# Antibody Fv variants against a p14-like subunit of ribonuclease P from *Hydra vulgaris*

Target, ribonuclease P protein subunit p14-like (possibly one domain of it): MGKKKNVDNSITLLVHLELEDATQLTQFEYECAILSALESLHGQIGSAINFDIESYDQSFAKLTLNKSDMIKFWSALSLYGYYEGKRCAFRVAYDCQKINH

Starting antibody Fv, heavy and light variable domains: VH: EVQLQESGPSLVKPSQTLSLTCSVTGDSITSNAWSWIRKFPGNKLEYMGYIKADGSTYYHPSLKSRISITRDTSKNQHYLQLSSVTTEDTATYYCANLDKDYWGEGTLVTVSA VL: DIVLTQSPATLSVTPGDSVSLSCRASQSVSKPLHWYQQKSHESPRLLIKYATRSVSGIPSRFSGSGSGTDFTLSINSVETEDFGMYFCQQSKGHPYTFGGGTKLEIK

Predicted complex (target, then binder):
């Protein structure tokens, strides 16, 4: 019996990438940095995690992914320290603005 | 709606500098990365380089000694200069933003004596 | 440089056929492999991003598969508007490169 996932199982994260030289990445480069982080910690399981960039500006992204992938995603980004030979740091946070009660 | 338009001469003599302008409307060139891509006869595509939101550039290594990509933020334009051209530089030149899939209409530049 | 080899160079089909276009990378690209369509006298158009991800406004008959070095663009039930050139492009590393293209033409 397979388990079917739906869109209600999504989570939105705010993700900022800081580089030591303050270089601003293109969206392609930014997404590659995320994919490299995921692959670095989790191998192909990490790089297979789907995420969507809702918006991207100057190394800040609002992105969505399946809730079941959140811990792997967040941990991989948090532990990733170098991109293309430069020291880097991902800063990850929940998008609390999405739910307003 | 975002629109990109290439402009410049369609004929350039060998050894001269090819100069093209990309005019962008509907988005700011300081908010994105803007690229130049060319398509040779025979449908081969080459990524030439880009200019980022912060003004920094990247160039294809094979072109690095001859290429310059610059911008004028007050005119919302970016520019391609390719020096010392030969007939092998004959191609259709596109300006683009690959991240957002924005492309200009392309302009054919022929290099001949 | 990462070389992308597309095959076949030309694919002749009848509308209604389902087809697969291949892109093979000389070294691992992982997922930053994108597919473009270019019809005559038009600019390229993105069909599939990051190997498998759909693009808004692209018909669902287009899908992508693969990772690493072997990638496939599938067109389920080709329509007459689909004839033209198809290119893969990698953004894993600089310089970004394009494949040599596959021409999809009417039989």
């Amino acid at each position: 019996m397979g388990k079917k996932k739906n869109v209600d199982n999504s989570i939105t994260l705010l993700v900022h990438l800081e580089l030591e030289d303050a270089t601003q990445l293109t969206q392609f480069e930014y997404e590659c940095a995320i994919l490299s982080a995921l692959e670095s910690l989790h191998g192909q399981i990490g790089s297979a995690i789907n995420f969507d960039i809702e918006s991207y500006d100057q190394s800040f992204a609002k992105l969505t992914l399946n809730k079941s992938d959140m811990i792997k995603f967040w941990s991989a980004l948090s532990l990733y320290g170098y991109y293309e030979g430069k020291r880097c740091a991902f800063r990850v946070a929940y998008d609390c603005q999405k739910i307003n009660h | 709606e975002v629109q990109l338009q290439e402009s410049g001469p369609s004929l350039v003599k060998p050894s001269q500098t090819l100069s093209l302008t990309c005019s962008v409307t509907g988005d700011s060139i300081t908010s994105n990365a803007w690229s130049w891509i060319r398509k040779f006869p025979g449908n081969k595509l080459e990524y030439m380089g880009y200019i980022k939101a912060d003004g920094s550039t990247y160039y294809h290594p094979s072109l690095k000694s001859r290429i310059s990509i610059t911008r004028d933020t007050s005119k919302n334009q970016h520019y391609l200069q390719l020096s010392s051209v030969t007939t092998e530089d004959t191609a259709t030149y596109y300006c683009a933003n690959l991240d957002k899939d924005y492309w200009g209409e392309g302009t054919l530049v022929t290099v001949s004596a | 440089d990462i070389v992308l080899t597309q095959s076949p160079a030309t694919l002749s089909v009848t509308p209604g056929d389902s087809v697969s276009l291949s892109c093979r990378a000389s070294q691992s690209v992982s997922k930053p492999l994108h597919w473009y369509q270019q019809k005559s006298h038009e600019s390229p158009r993105l069909l599939i991003k990051y190997a498998t991800r759909s693009v808004s406004g692209i018909p669902s008959r287009f899908s992508g598969s693969g990772s690493g070095t072997d990638f496939t663009l599938s067109i389920n039930s080709v329509e007459t508007e689909d004839f033209g050139m198809y290119f893969c492009q990698q953004s894993k590393g600089h310089p970004y490169t394009f494949g040599g293209g596959t021409k999809l033409e009417i039989k």

## The site and the starting interface

Binder residues carry the prefix H: for the heavy chain or L: for the light chain; residues without a prefix belong to the target. Numbering runs sequentially along each chain shown and does not follow an antibody numbering scheme. All structures and binding outcomes below were computed, not measured, and any of them could be mistaken.

The site combined helical residues, among them F28, E29, E31, C32, L35 and E39, with loop residues such as Q24, T26 and N50 and the strand residue D52. It was therefore partly greasy and distinctly acidic. In the starting model, the heavy chain covered Q24 to E29. H:K52 reached E29 and the backbone of Q24, while H:L98 and H:D99 met F28. The light chain also met F28, through L:H34, L:S91 and L:Y96, and extended over E31, C32 and L35 through L:P32, L:Y50 and L:R53. Each variant below was compared with the reference, meaning the best design up to that point.

## L:H94R

This change was in CDR-L3, where L:H94 hydrogen-bonded to E29. With L:H94R made, recognition of the target was predicted to improve, and the variant became the reference. L:R94 formed a salt bridge with E29 in place of the hydrogen bond. The likely reason is charge: arginine is reliably positive, whereas histidine is often neutral, and the partner is an acid.

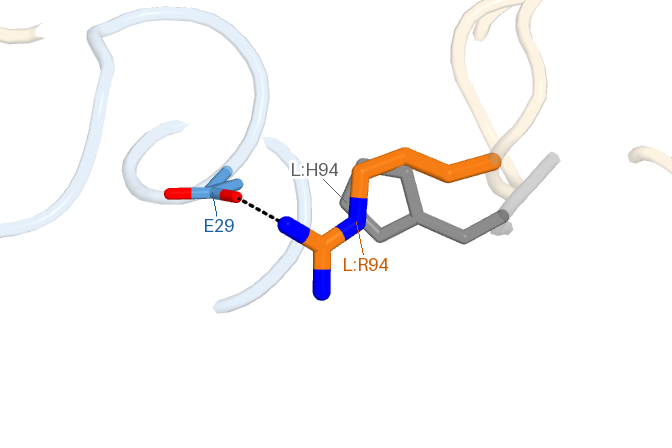
Close-up of L:H94R, with the old side chain in gray, the new one in orange and target residue E29 in blue. Dashes in these pictures mark polar contacts in a single prediction; only those that persist from model to model count as bonds in the text.

## L:K31I

L:K31, in CDR-L1, made only slight contact with L35 and S47. Predicted binding after L:K31I was far worse than that of the reference, which was retained. L:I31 packed against L35, but the modelled pose shifted. L:R53 lost its salt bridge with E31 and L:P32 its contact with L35, although L:R53 and L:Y50 gained hydrogen bonds to target backbone. The greasy contact apparently did not repay the loss of a positive charge near an acidic surface.

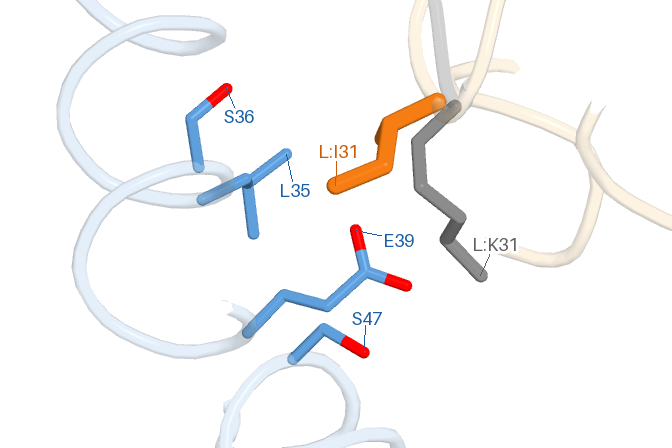
Close-up of L:K31I, with the old binder laid onto the new pose and target residues L35, S36, E39 and S47 shown.

## L:S30Y/L:P32L

Two CDR-L1 residues were changed together. L:S30 lay at the edge of the interface, just reaching E39, while L:P32 packed against C32 and L35. For the antibody carrying L:S30Y/L:P32L, association with the target was predicted to be favored over the reference, and both changes were carried forward. L:Y30 now packed against L35, S36 and E39, and L:L32 kept the contacts of the proline. L:R53 exchanged its salt bridge with E31 for one with D52, and L:H34 lost its contact with F28. The larger tyrosine surface may have helped, but the two changes were not separated.

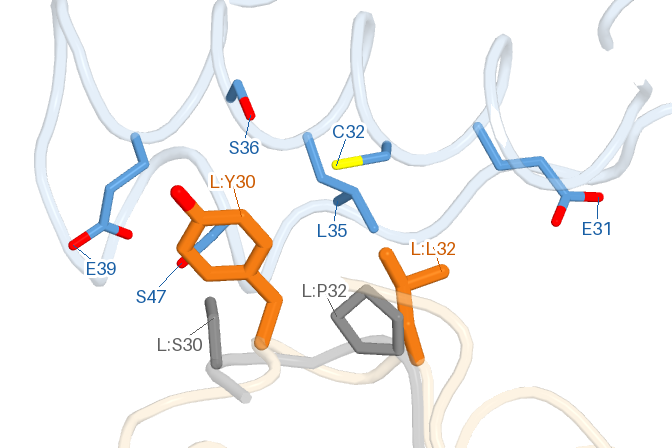
Close-up of L:S30Y/L:P32L, with target residues E31, C32, L35, S36, E39 and S47.

## H:L98I/L:K92T

H:L98, in CDR-H3, packed against F28; L:K92, in CDR-L3, only grazed C32. So, H:L98I/L:K92T versus the reference: the variant was predicted to bind more weakly, and neither change was kept. H:I98 still packed against F28 and L:T92 remained peripheral, but the neighboring H:D99 lost its contacts with F28. The branched isoleucine may have fitted less well, or the loss of the lysine charge may have mattered; the pair does not show which.

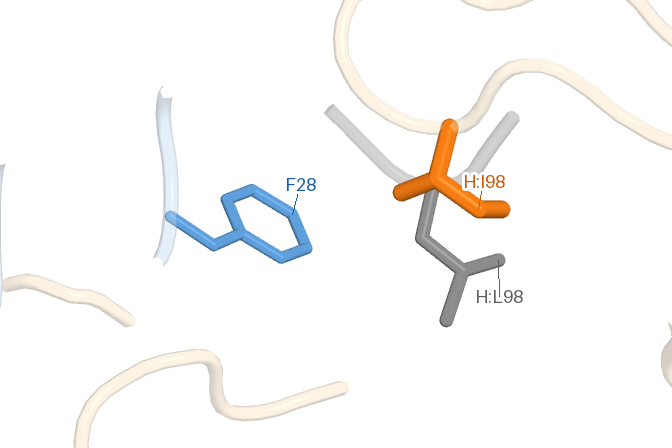
Close-up of H:L98I from this pair, with target residue F28.

## L:S91D

L:S91, in CDR-L3, was a small residue packed against F28. Following L:S91D, the target was predicted to be bound far worse than by the reference, which stayed in place. The new aspartate could not be placed with confidence, so its contacts are unknown. A negative charge would be expected to sit poorly beside an aromatic ring and close to the acidic E29.

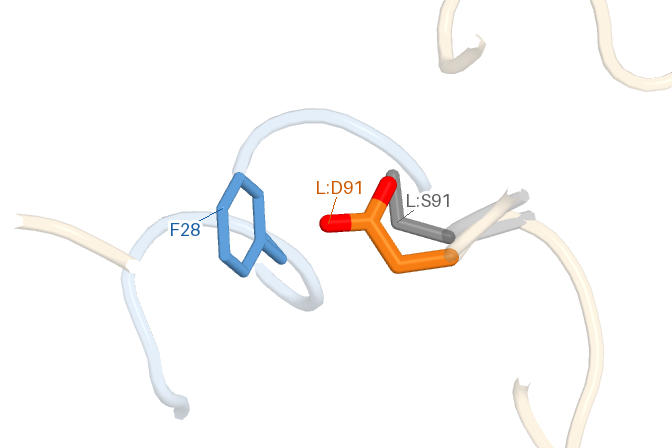
Close-up of L:S91D, with target residue F28.

## H:D54H

H:D54, in CDR-H2, only brushed Q24. With H:D54H made, recognition of the target was predicted to deteriorate, and the aspartate was retained. This happened even though H:H54 packed more fully against Q24 and L:H34 regained contact with F28. The modelled contacts do not explain the result.

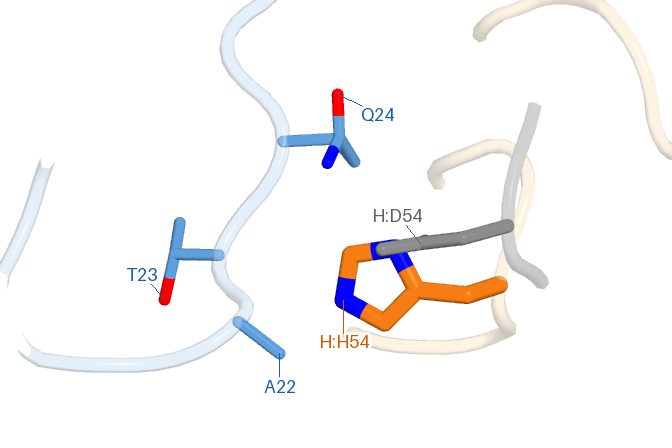
Close-up of H:D54H, with target residues A22, T23 and Q24.

## L:Y30R

This change revisited the CDR-L1 tyrosine, which packed against L35, S36 and E39. Predicted binding after L:Y30R was worse than that of the reference, so the tyrosine stayed. L:R30 formed a salt bridge with E39, hydrogen-bonded to S47 and still packed against L35, but its contact with S36 was gone. The aromatic surface was probably worth more here than the added charge pairing.

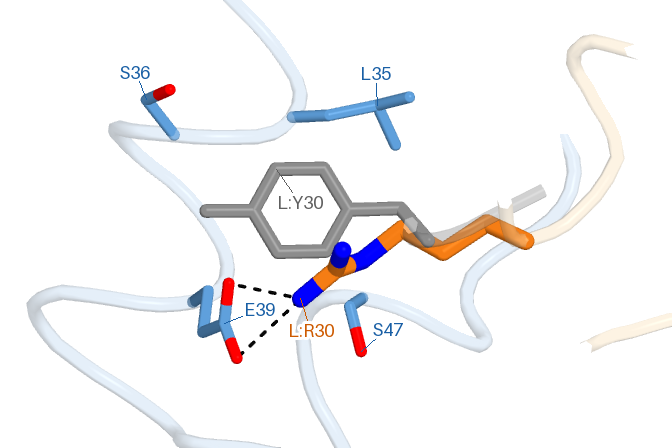
Close-up of L:Y30R, with target residues L35, S36, E39 and S47.

## H:L98W

H:L98 again packed against F28 in the reference. For the antibody carrying H:L98W, association with the target was predicted to be strongly disfavored relative to the reference, and leucine was kept. H:W98 still met F28, but H:D99 lost its packing on Q27 and its hydrogen bond to the backbone of F28, and L:Y96 lost its contact with F28. Tryptophan was probably too bulky for this shared spot.

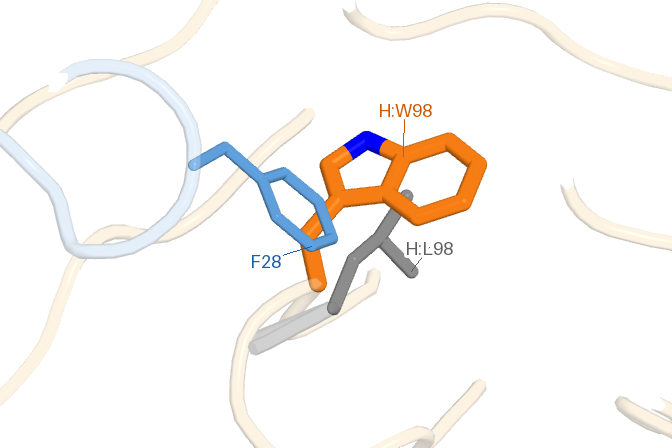
Close-up of H:L98W, with target residue F28.

## H:D99S

H:D99, in CDR-H3, packed against Q27 and F28 and hydrogen-bonded to the backbone of F28. So, H:D99S versus the reference: the variant was predicted to bind more tightly, and serine was carried forward. The gain came despite fewer contacts. H:S99 touched only Q27, and H:K52 lost its salt bridge with E29. A plausible reason is that removing a negative charge eased repulsion from the acidic target surface.

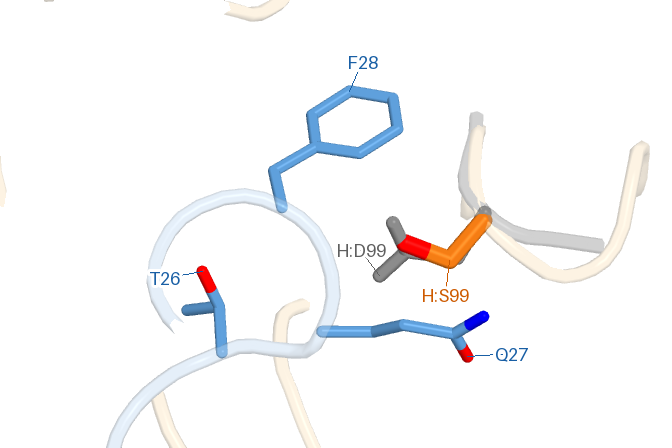
Close-up of H:D99S, with target residues T26, Q27 and F28.

## H:K52F

H:K52, in CDR-H2, hydrogen-bonded to the backbone of Q24 and packed against T26. Following H:K52F, the target was predicted to be bound far worse than by the reference, and the lysine remained. The phenylalanine had no confidently modelled position. It could supply neither a positive charge nor a side-chain hydrogen bond, which probably counted against it.

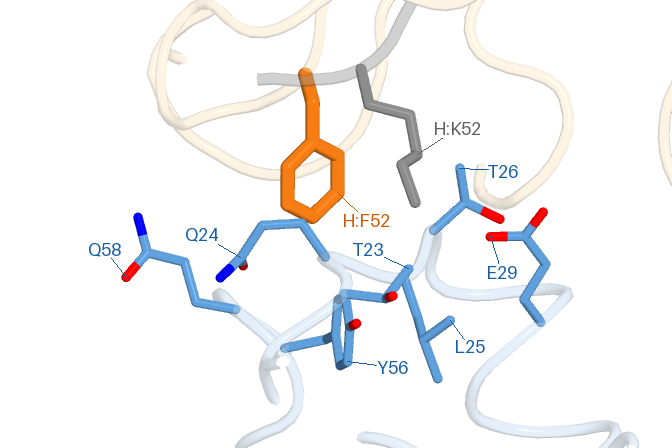
Close-up of H:K52F, with target residues including Q24, T26 and E29.

## H:Y50Q

H:Y50, also in CDR-H2, packed against T26 and hydrogen-bonded to E29. With H:Y50Q made, recognition of the target was predicted to deteriorate, and the tyrosine was retained. H:Q50 held no steady contact and the pose shifted. H:A33 and H:K52 lost their contacts with T26, and H:K52 its hydrogen bond to Q24. New light-chain contacts with F28 and E31 did not make up the difference. Glutamine probably offered too little surface to replace the aromatic ring.

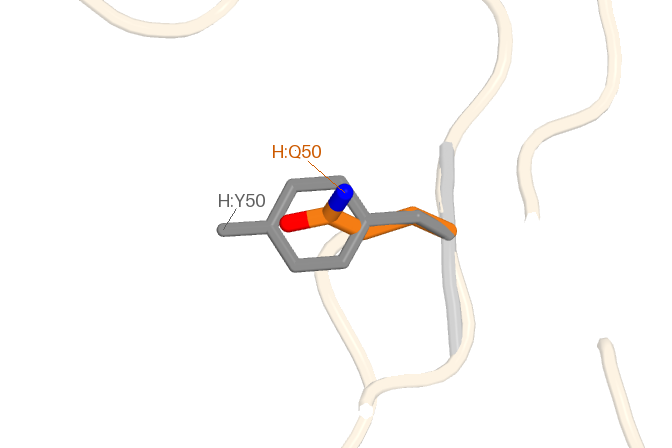
Close-up of H:Y50Q, with the old binder laid onto the new pose and no target residue near enough to be drawn.

## H:A33F/H:K52F

H:A33, in CDR-H1, packed against T26, next to H:K52 with its contacts to Q24 and T26. Predicted binding after H:A33F/H:K52F was far worse than that of the reference, and both original residues stayed. The contacts were broader: H:F33 met T26 and F28, and H:F52 met Q24, L25 and T26. However, H:Y50 lost its hydrogen bond to E29. H:K52F had already failed alone in the predictions, so the cost of H:A33F cannot be judged; loss of the lysine charge is one likely contributor.

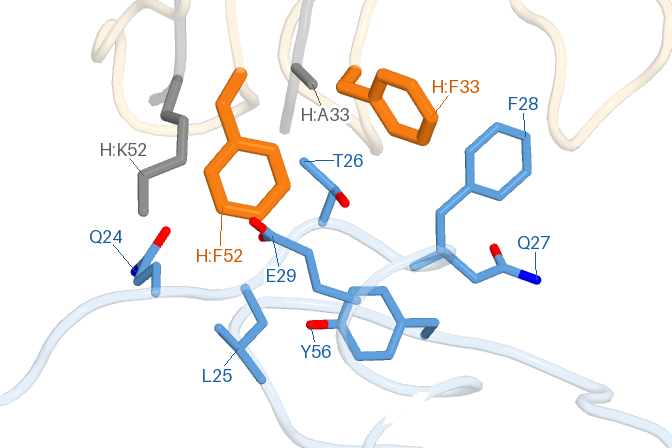
Close-up of H:A33F/H:K52F, with target residues including Q24, T26, F28 and E29.

## L:Y96F

L:Y96, in CDR-L3, packed against F28. For the antibody carrying L:Y96F, association with the target was predicted to be strongly disfavored relative to the reference, so tyrosine was kept. The phenylalanine could not be placed confidently. The two side chains differ only by a hydroxyl group, which suggests that this polar group mattered, although the model showed no target partner for it.

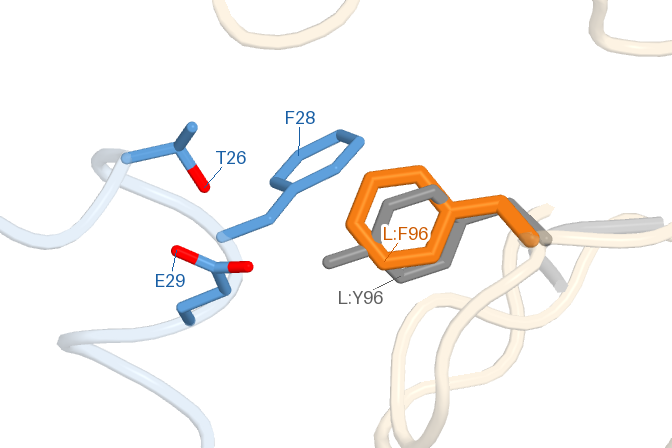
Close-up of L:Y96F, with target residues T26, F28 and E29.

## H:K52Q

Here the same CDR-H2 lysine, bound to the backbone of Q24 and packed against T26, was replaced by a neutral polar residue. So, H:K52Q versus the reference: the variant was predicted to bind far more weakly, and lysine stayed. H:Q52 nevertheless packed against Q24 and T26 and hydrogen-bonded to the backbone of both. With contacts this well preserved, the missing positive charge is the likeliest cause.

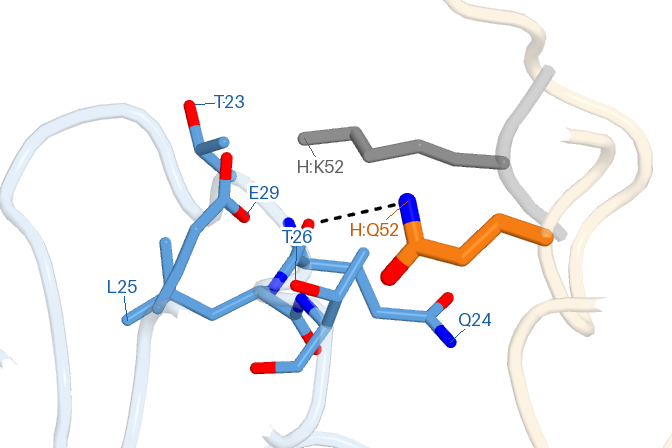
Close-up of H:K52Q, with target residues including Q24, T26 and E29.

## L:H34G/L:Y50F

L:H34, in CDR-L1, lay lightly against F28, while L:Y50, in CDR-L2, packed against E31 and hydrogen-bonded to it. Following L:H34G/L:Y50F, the target was predicted to be bound far worse than by the reference, and neither change was kept. Neither new residue was placed with confidence. Phenylalanine cannot make the tyrosine's side-chain hydrogen bond to E31, and glycine removes a whole side chain; their shares of the loss remain unknown.

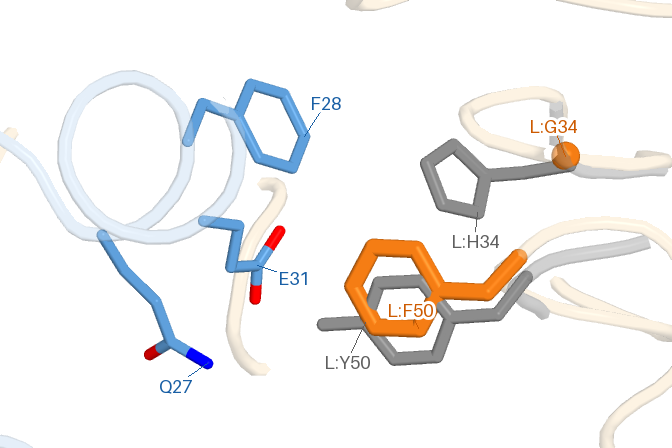
Close-up of L:H34G/L:Y50F, with the variant laid onto the earlier design's pose and target residues Q27, F28 and E31 shown.

## H:N32Q

H:N32, in CDR-H1, made marginal contact with Q27 and Y56. With H:N32Q made, recognition of the target was predicted to deteriorate, and asparagine was retained. H:Q32 had no steady contact, yet H:K52 regained its salt bridge with E29, H:S99 packed against F28 and H:K100 hydrogen-bonded to Q27. These gains leave the poorer outcome unexplained.

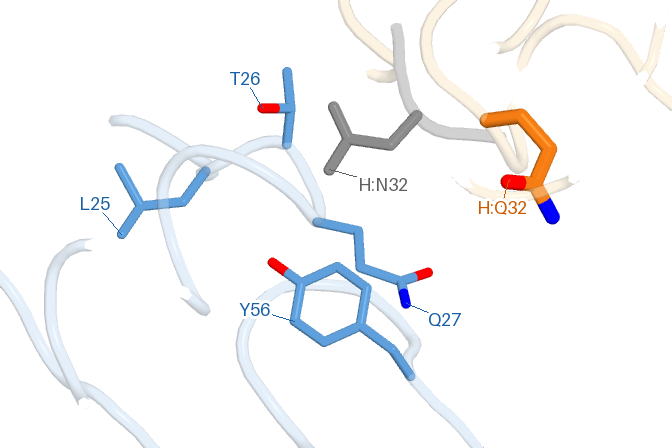
Close-up of H:N32Q, with target residues L25, T26, Q27 and Y56.

## H:K52F/H:L98E

H:K52 held Q24 and T26, and H:L98 packed against F28. Predicted binding after H:K52F/H:L98E was far worse than that of the reference, which was left unchanged. The pose shifted. H:F52 packed against Q24, L25 and T26, but H:E98 scarcely met F28, and L:Y30 lost L35 and S36. An acid is a poor match for an aromatic ring, though H:K52F alone had already been predicted to be very damaging.

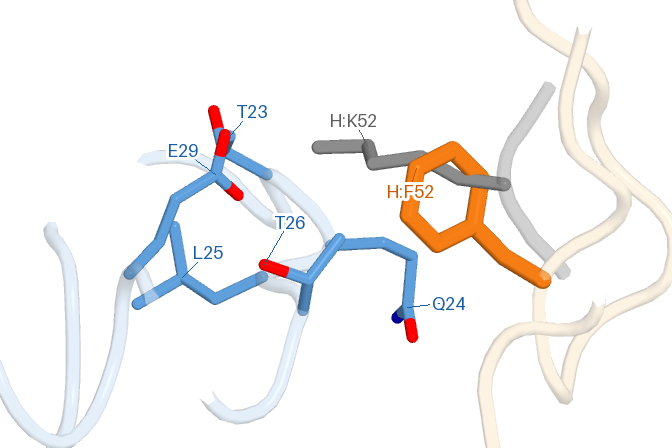
Close-up of H:K52F from this pair, with target residues including Q24, T26 and E29.

## The final design

The best design overall was the H:D99S variant, which also carried L:H94R, L:S30Y and L:P32L. It was predicted to bind far better than the starting antibody, with moderate confidence in its modelled interface. Its sequence was: VH: EVQLQESGPSLVKPSQTLSLTCSVTGDSITSNAWSWIRKFPGNKLEYMGYIKADGSTYYHPSLKSRISITRDTSKNQHYLQLSSVTTEDTATYYCANLSKDYWGEGTLVTVSA VL: DIVLTQSPATLSVTPGDSVSLSCRASQSVYKLLHWYQQKSHESPRLLIKYATRSVSGIPSRFSGSGSGTDFTLSINSVETEDFGMYFCQQSKGRPYTFGGGTKLEIK

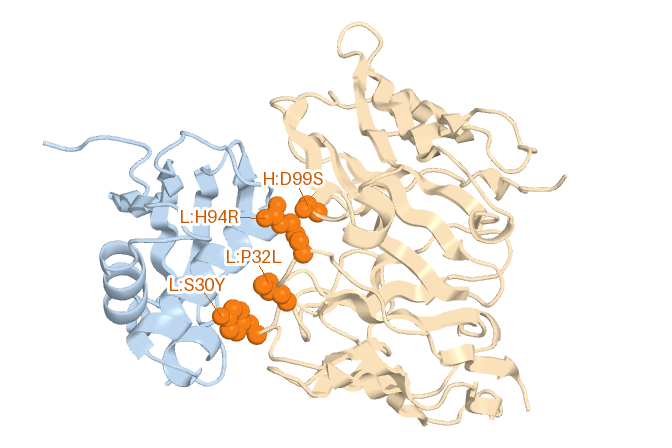
The whole final complex, with the target in pale blue, the binder in pale orange and the side chains that differ from the start as orange spheres.

## What this target wants from a binder

The predictions favored positive charge facing the target's acids. Arginine at L:94 suited E29, and in the final model it also reached E84. Lysine at H:52 was preferred over phenylalanine and glutamine even where these kept good contacts, so contact alone was not enough there. Lysine at L:31 was preferred over isoleucine. Extra charge was not universally useful, however: at L:30, arginine paired with E39 but was predicted to be worse than tyrosine.

Around F28, the predictions favored a close, mostly uncharged fit. Leucine at H:98 outdid the bulkier tryptophan; isoleucine and glutamate also fared worse there, but only alongside other changes. Serine at L:91 was preferred over aspartate, and tyrosine at L:96 over phenylalanine. Tyrosine at H:50 served T26 and E29 better than glutamine did. Tyrosine at L:30 and leucine at L:32 covered the helix near L35, though their separate contributions to the gain are unknown.

Acidic side chains facing this surface are best avoided: replacing the aspartate at H:99 with serine was predicted to help, and adding one at L:91 to harm. That caution does not extend to H:D54 at the edge, where histidine was predicted to be worse. New contacts are not a sufficient guide either, since several variants gained them and were still predicted to bind more weakly.